User: I'd like to start with the surface that this nanobody covers on its target, an anti-sigma factor antagonist from Phycisphaerae. These are the starting sequences.
Target: MQNPAKGLRISSAVREGGPVVRVSGEVDLRTSPQMRDALLRVAGKTPKRLIVDLSDVSYMDSSGVGTLVEIKRLVERSGGRLVLVGLQPRVRSVFEVTQLDRFFDIAKDINDATHL
Nanobody: QVQLVESGGGLVQTGDSLRLSCAASGRTLSGYLVGWFRQAPGKERELVAAILWIIGKAYYADFAKGRFTISRDNAKNMLYLRMSSLKPEDTAVYYCAAGTGLLFRKDPSKVDYWGQGTQVTVSS

Predicted starting complex, target first:
Amino acid sequence: MQNPAKGLRISSAVREGGPVVRVSGEVDLRTSPQMRDALLRVAGKTPKRLIVDLSDVSYMDSSGVGTLVEIKRLVERSGGRLVLVGLQPRVRSVFEVTQLDRFFDIAKDINDATHL
Amino acid sequence: QVQLVESGGGLVQTGDSLRLSCAASGRTLSGYLVGWFRQAPGKERELVAAILWIIGKAYYADFAKGRFTISRDNAKNMLYLRMSSLKPEDTAVYYCAAGTGLLFRKDPSKVDYWGQGTQVTVSS
Repeated sequence: MQNPAKGLRISSAVREGGPVVRVSGEVDLRTSPQMRDALLRVAGKTPKRLIVDLSDVSYMDSSGVGTLVEIKRLVERSGGRLVLVGLQPRVRSVFEVTQLDRFFDIAKDINDATHL
Repeated sequence: QVQLVESGGGLVQTGDSLRLSCAASGRTLSGYLVGWFRQAPGKERELVAAILWIIGKAYYADFAKGRFTISRDNAKNMLYLRMSSLKPEDTAVYYCAAGTGLLFRKDPSKVDYWGQGTQVTVSS
């Protein structure tokens, strides 16, 4: 039996605070198109709040960050808000080093995200 | 693949300004940090400045702050470095570079693509 394929595992559900897209795995140049496509489908419904749960994302490079910037711009253009939750320490460091931690709305978890 | 081609180097005088250009081809840069490194004779290659392509946010080495400006033209797929108040210590080969790693850590091993370099010489 082969190990699970490299790539992202992505699921979505609507919760009381709006749609939640959960991303698991490593986000890099090879995998960020998967995340982009999934987020675009949800953003296309013009939600007032789109929550991206990154709690199972163990790695993210500038391609992943760039994708999130793109989605944030789209959601905000239609009057909504993008909220990121569950940043692991290594991923949070990427946001801090690039000084994009202030650019994004970031909450500890989904419950906190519903108050943004 | 990304191909990077620098131009605009040359011999200038102390105090002059010079603009370097880097033409990128092969694929979009929207997921990349793209920037400039330099290498003076006998020294290690060091970061000058980088830009997160999708939003245009710039990051500078301490020696470059206030004198150098990095910018990009998304439509033309061009990266620029405007250098002003040039000093002899700025003499180096300047390289265009692209990657998805953290170029701010001044770690050239994290660069995915290099240009061939352009010489800048600043005379007294």
What does the binder rest on?

Advisor: Mostly on a greasy patch formed by the target's helices: Val65, Gly66, Val69, Val94, Val97, Leu100 and Phe103. Polar groups border it, among them Asp61, Ser62, Ser63, Thr98 and Gln99, and Leu29 sits in a nearby loop. All three CDRs take part. In CDR1, Gly31 hydrogen-bonds through its backbone to target Ser62 and Ser63. In CDR2, Ile54 and Ile55 cover the greasy patch while Lys57 and Tyr59 reach Gln99 and Thr98. In CDR3, Thr100 bonds to Asp61 and Ser62, and Leu102 meets Val94. Both the structures and the effects discussed here are computed from models and interface scores; none were measured.

User: Take L52W first. Leu52, in CDR2, lies against target Leu100. Is predicted binding impaired by the larger ring?

Advisor: Yes, badly impaired in the predictions, so Leu52 stays. The model gives no reliable placement for Trp52, so its contacts can't be read. Tryptophan is much bulkier than leucine, and a plausible inference is that this spot lacks room for it.

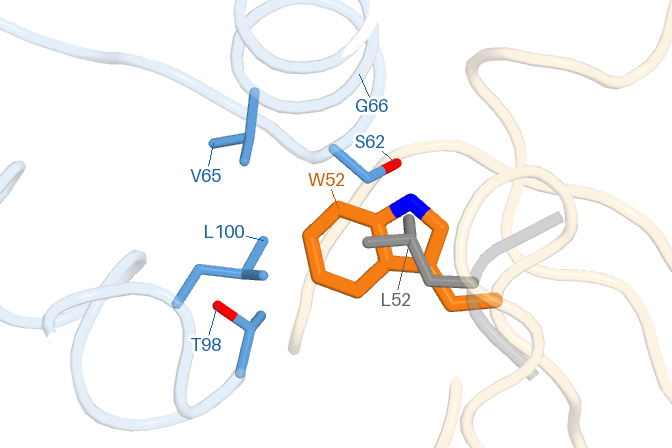
L52W in close-up, with the old side chain gray, the new one orange, and target Ser62, Val65, Gly66, Thr98 and Leu100 blue. Here and below, any dashes link polar atoms that lie close in one sampled model; the description keeps to bonds found in a majority of the models.

User: Next is K106R, in CDR3. Lys106 has no steady contact with the target. Is it correct to say that this variant is predicted to outperform the working design?

Advisor: Correct; it is predicted to bind better, and Arg106 is carried forward. The new side chain has no steady contact either, though the binder's Leu102 now also touches target Leu100. The positive charge is kept, and the contacts don't really explain the gain.

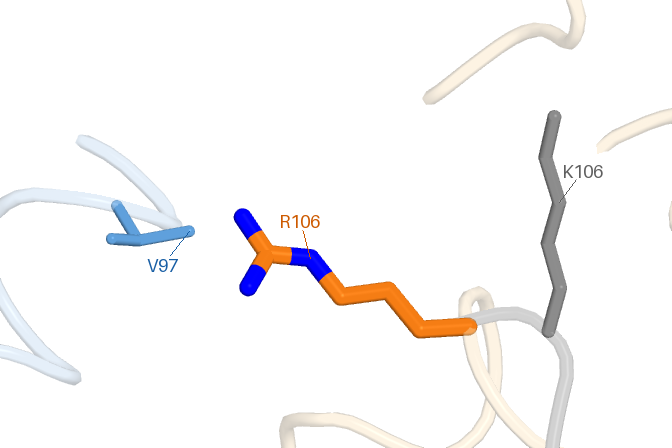
K106R in close-up, with target Val97.

User: Now K57N in CDR2. Lys57 hydrogen-bonds to target Gln99 and lies along it. Could the substitution weaken the predicted interaction?

Advisor: Yes, it is predicted to weaken it, and Lys57 is kept. Asn57 bonds to the backbone of target Thr98 instead, giving up Gln99. Elsewhere, Ile55 gains Leu100 and Thr100 gains Leu29, but Leu102 loses Asp61, Ser62 and Leu100. Asparagine is shorter than lysine, which probably explains the lost reach to Gln99.

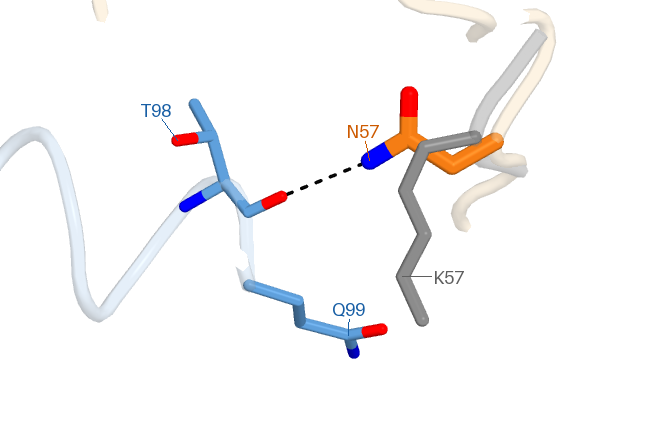
K57N in close-up, with target Thr98 and Gln99.

User: What about T100G in CDR3? Thr100 bonds to target Asp61 and rests against it, and its backbone makes hydrogen bonds to Ser62. How would you characterise the predicted outcome?

Advisor: Severely impaired binding, by prediction; Thr100 remains. Gly100 has no dependable modelled position, so nothing can be said about its new contacts. Glycine has no side chain with which to replace the bond to Asp61, and that loss is a likely part of the problem.

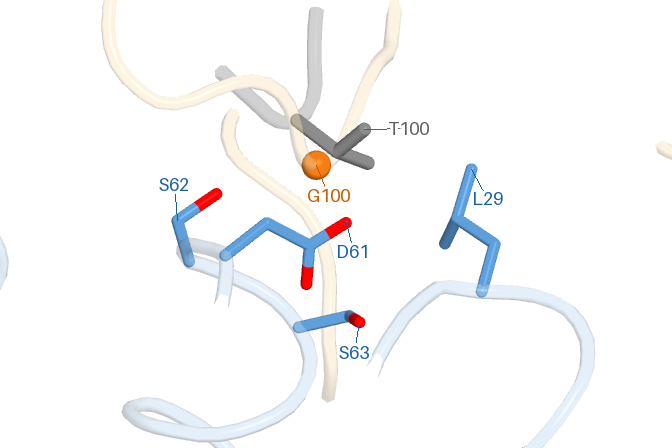
T100G in close-up, with target Leu29, Asp61, Ser62 and Ser63.

User: L102I is a subtler change. In the working design, Leu102 in CDR3 touches target Asp61, Ser62, Val94 and Leu100. Would isoleucine help or hurt the predicted interaction?

Advisor: Hurt, according to the predictions, so Leu102 stays. Ile102 keeps only Val94. There are compensations: the binder's Leu33 reaches Ser62, Ile55 reaches Leu100 and Tyr59 reaches Gln99, though Ile55 loses Phe103. The two side chains are equally greasy but branch differently, so shape is the likelier cause.

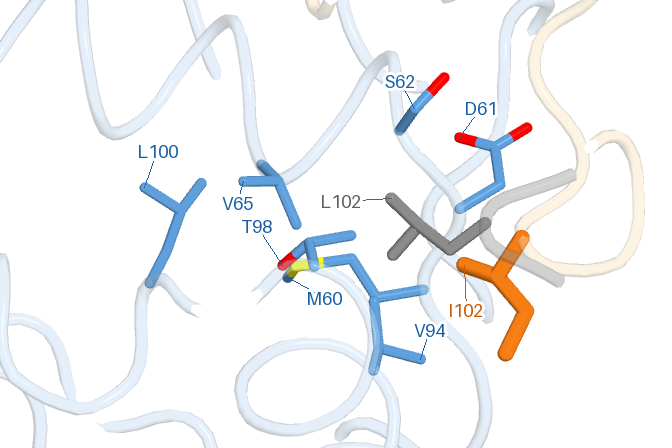
L102I in close-up, with target Met60, Asp61, Ser62, Val65, Val94, Thr98 and Leu100.

User: Beside it in CDR3 is Gly101, which has no steady contact with the target. Is predicted binding impaired by G101D?

Advisor: Not at all; it is predicted to be much stronger, and Asp101 joins the working design. The new side chain hydrogen-bonds to the target's Tyr59, which is not to be confused with the binder's own Tyr59. Aspartate brings a polar group that glycine lacks, and this added bond probably accounts for much of the gain.

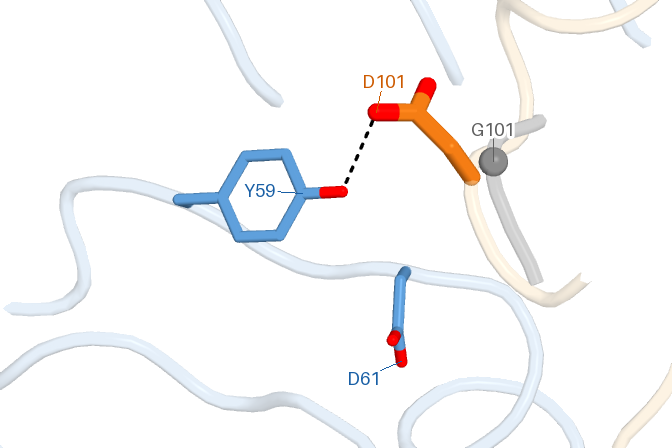
G101D in close-up, with target Tyr59 and Asp61.

User: Back in CDR2, Ile55 covers target Val69 and Phe103. Is it correct to say that I55W is predicted to outperform the working design?

Advisor: Incorrect; it is predicted to do far worse, and Ile55 is retained. Yet Trp55 touches Val69, Leu100 and Phe103, and its backbone bonds to Arg73. The binder's Tyr32 also gains Leu29, while Ile54 loses Val69. The contact list alone doesn't explain so large a drop; strain from the bulky ring is one possibility.

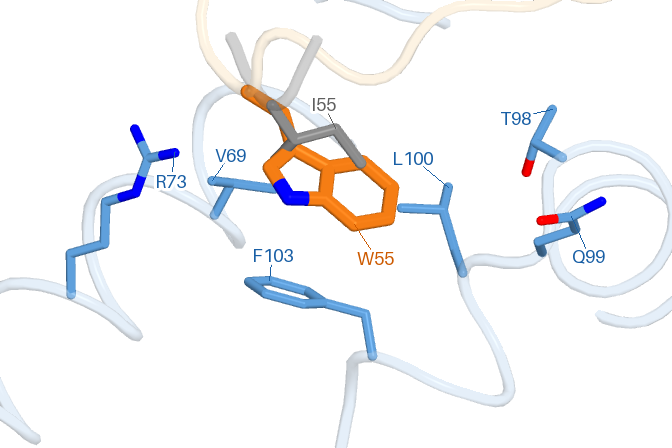
I55W in close-up, with target Val69, Arg73, Thr98, Gln99, Leu100 and Phe103.

User: S30L is in CDR1, where Ser30 only grazes target Gly66. Could this substitution weaken the predicted interaction?

Advisor: Yes, it is predicted to weaken it greatly, so Ser30 stays. Leu30 grazes Gly66 just as serine did, so the contacts offer no explanation. One cautious inference is that a greasy side chain with so little to cover is a poor trade for a small polar one.

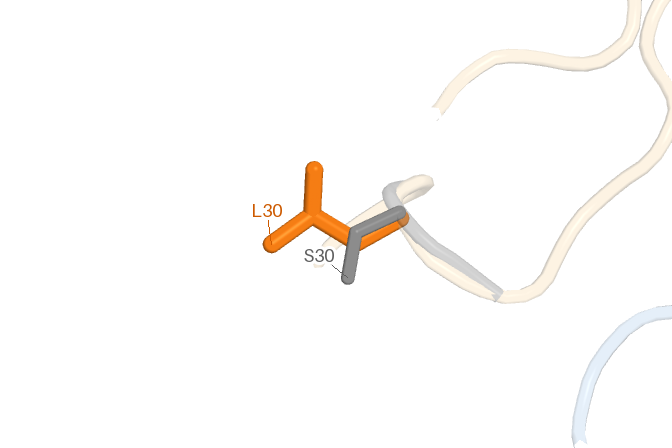
S30L in close-up; no target residue is close enough to be drawn.

User: Consider G99N, at the start of CDR3. Gly99 makes only a marginal contact with target Ser62. How would you characterise the predicted outcome?

Advisor: Strongly impaired binding, by prediction; Gly99 is kept. Asn99 has the same marginal contact with Ser62. Around it, Tyr32 gains Leu29, Ile55 trades Phe103 for Leu100, and Leu102 gains Val65. Those changes don't account for the loss. Perhaps the loop tolerates a side chain poorly here.

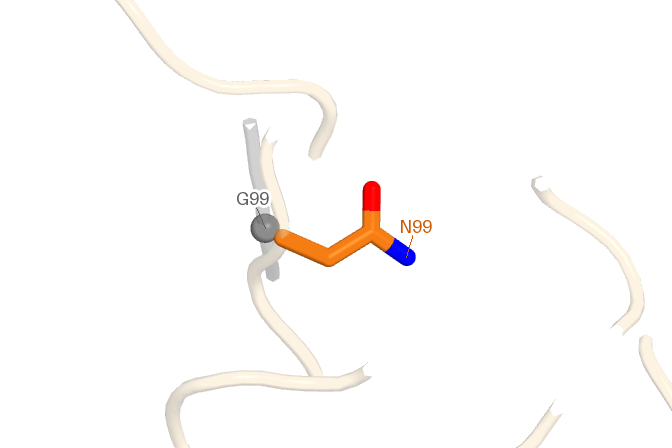
G99N in close-up; no target residue is close enough to be drawn.

User: Then Y32F in CDR1, which removes only a hydroxyl. Tyr32 lightly touches target Leu29 and Ser62. Would this help or hurt the predicted interaction?

Advisor: Neither, really: predicted binding is about the same, and the working design keeps Tyr32. Phe32 still brushes Ser62 but no longer Leu29. The hydroxyl therefore seems to contribute little, while the aromatic ring is preserved.

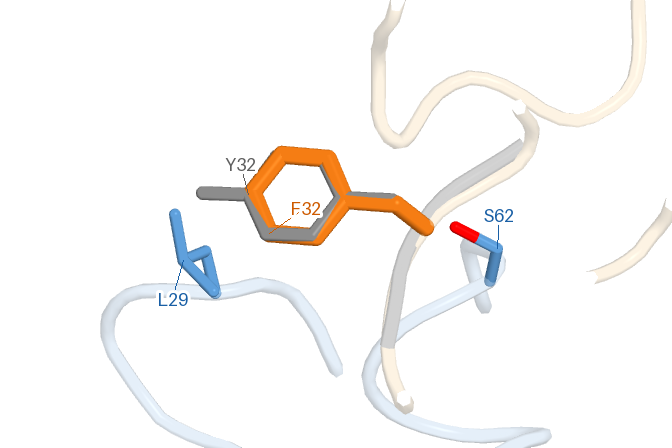
Y32F in close-up, with target Leu29 and Ser62.

User: Returning to position 99, G99D puts an acid where Gly99 slightly touches target Ser62. Is predicted binding impaired?

Advisor: Yes, heavily impaired in the predictions, and Gly99 stays. Asp99 touches Ser62 as slightly as glycine did, and Leu102 gains Val65. With asparagine and aspartate both faring badly, the added side chain itself looks a likelier culprit than the negative charge, though the contacts don't prove it.

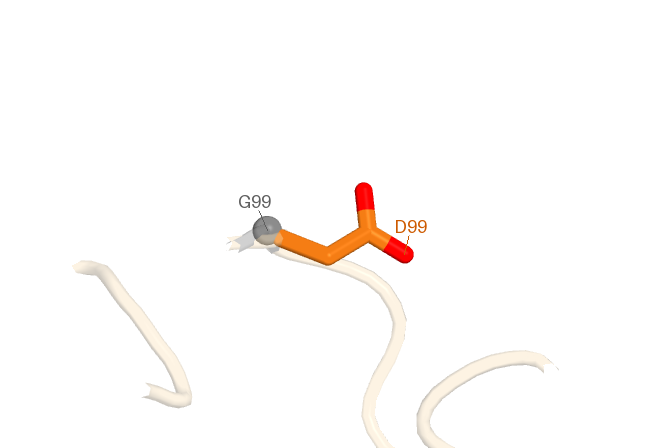
G99D in close-up; no target residue is close enough to be drawn.

User: Now Y59I, in the binder's CDR2. Tyr59 hydrogen-bonds to the backbone of target Thr98 and lies against that residue. Is it correct to say that isoleucine is predicted to outperform it?

Advisor: Incorrect; it is predicted to fall far behind, so the binder's Tyr59 remains. Ile59 has no steady contact with the target, and Leu102's new touch on Thr98 doesn't make up for that. Isoleucine's side chain cannot hydrogen-bond, which likely explains at least part of the loss.

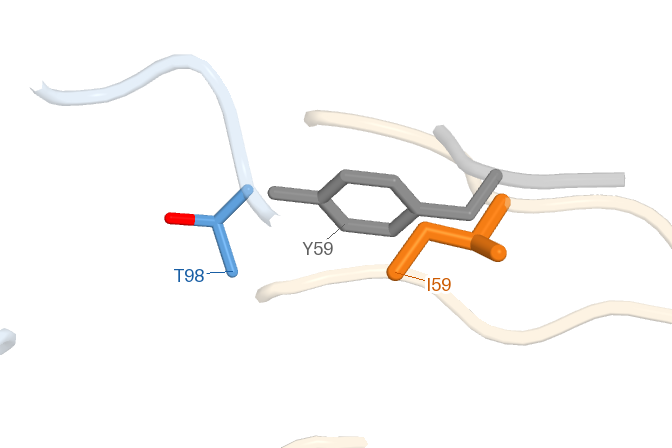
Y59I in close-up, with target Thr98.

User: G31A adds a single methyl group in CDR1. Gly31 uses its backbone to hydrogen-bond with target Ser62 and Ser63. Could the change weaken the predicted interaction?

Advisor: Unlikely; it is predicted to strengthen it, and Ala31 is carried forward. Both backbone links survive, and Ala31 also rests against Ser63. The methyl group is small enough to add contact without costing those bonds, a reasonable explanation for the gain.

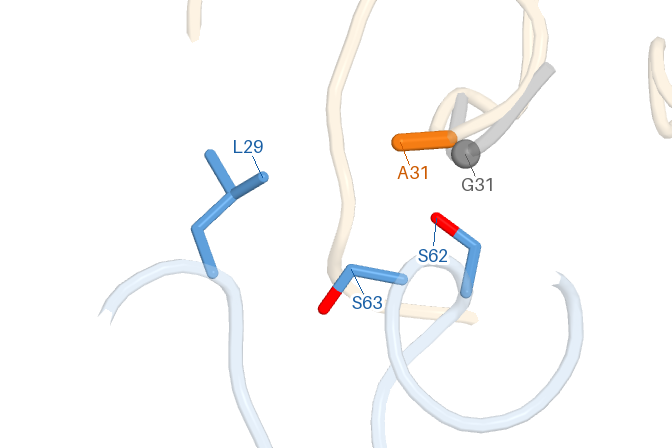
G31A in close-up, with target Leu29, Ser62 and Ser63.

User: I55L revisits the CDR2 residue that covers target Val69 and Phe103. How would you characterise the predicted outcome?

Advisor: Essentially unchanged binding, by prediction, so the working design keeps Ile55. Leu55 covers the same two residues. The side chains match in size and greasiness, and this position appears to accept either shape.

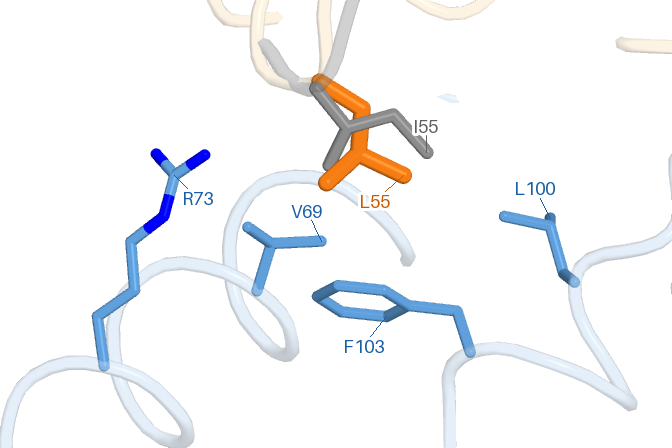
I55L in close-up, with target Val69, Arg73, Leu100 and Phe103.

User: L52K puts a charge at the other CDR2 position we've discussed. Leu52 now makes slight contacts with target Ser62, Val65 and Leu100. Would lysine help or hurt the predicted interaction?

Advisor: Hurt, and severely, in the predictions; Leu52 stays. Lys52 can't be placed with any assurance, so its contacts are unknown. A charged group is a poor match for nearby Val65 and Leu100, which is the likeliest reason.

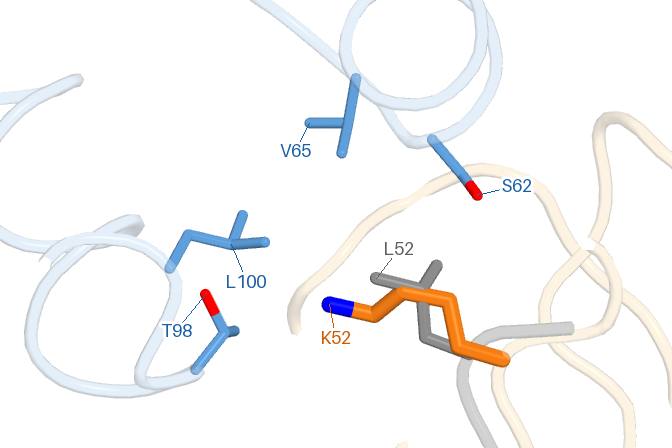
L52K in close-up, with target Ser62, Val65, Thr98 and Leu100.

User: And Y32L, again in CDR1, where Tyr32 makes light contact with target Leu29 and Ser62? Is predicted binding impaired?

Advisor: Yes, greatly impaired by prediction, so Tyr32 is retained. Leu32 still brushes Ser62 and misses Leu29, exactly as Phe32 did, so the contacts can't separate the two. What leucine lacks is the aromatic ring, which is probably what matters here.

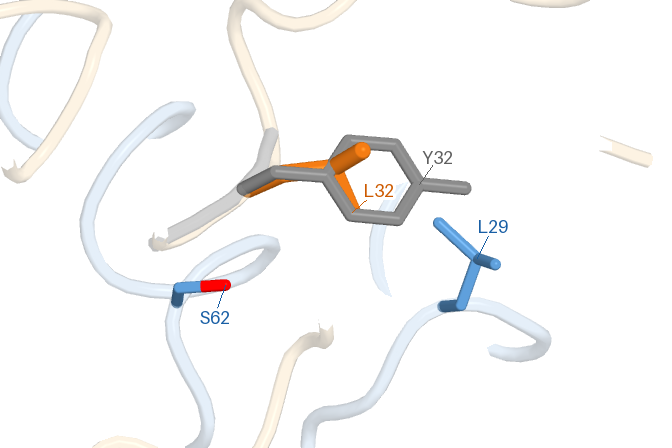
Y32L in close-up, with target Leu29 and Ser62.

User: Finally for CDR3, D101I replaces the aspartate that hydrogen-bonds to target Tyr59. Is it correct to say that this variant is predicted to outperform the working design?

Advisor: Incorrect; it is predicted to do far worse, and Asp101 stays. Ile101 has no trustworthy modelled position. Its side chain cannot form the hydrogen bond to target Tyr59, so losing that bond is the natural inference.

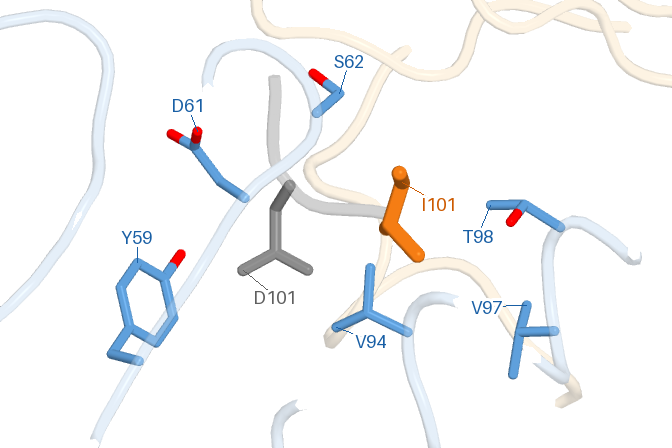
D101I in close-up, with target Tyr59, Asp61, Ser62, Val94, Val97 and Thr98.

User: Which design stands as the best overall?

Advisor: The one carrying G31A/G101D/K106R, predicted to bind far better than the starting nanobody.
Final nanobody: QVQLVESGGGLVQTGDSLRLSCAASGRTLSAYLVGWFRQAPGKERELVAAILWIIGKAYYADFAKGRFTISRDNAKNMLYLRMSSLKPEDTAVYYCAAGTDLLFRRDPSKVDYWGQGTQVTVSS
In its model, Arg106 also lies against target Val97, a contact not seen steadily when that substitution was introduced.

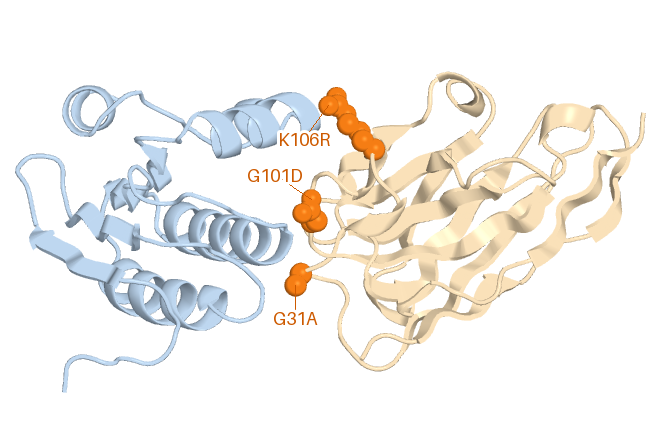
The whole final complex, with the target pale blue, the binder pale orange, and the side chains that differ from the start shown as orange spheres.

User: So what does this target want from a binder?

Advisor: The predictions favor greasy side chains of moderate size over the helical patch. Position 55 accepts isoleucine or leucine but not tryptophan, position 52 favors leucine over tryptophan or lysine, and position 102 prefers leucine to isoleucine. Ile54 covers Gly66 and Val69 too, but was never varied.

Around that patch, they favor side chains that can hydrogen-bond: Thr100 to target Asp61, Asp101 to target Tyr59, Lys57 to Gln99, and the binder's Tyr59 to the backbone of Thr98. Every replacement tried at these positions in the working design lost ground, except the one that introduced Asp101.

In CDR1, alanine at 31 adds contact while keeping the backbone bonds to Ser62 and Ser63, and position 32 wants an aromatic ring, with or without the hydroxyl. Gly99 is best left without a side chain, and Ser30 is better not made greasy, though the contacts explain neither preference. Arginine at 106 is favored over lysine, also without a clear reason.

What to avoid, then, is excess bulk at 52 and 55, charge at 52, and the loss of any polar side chain that bonds to the rim.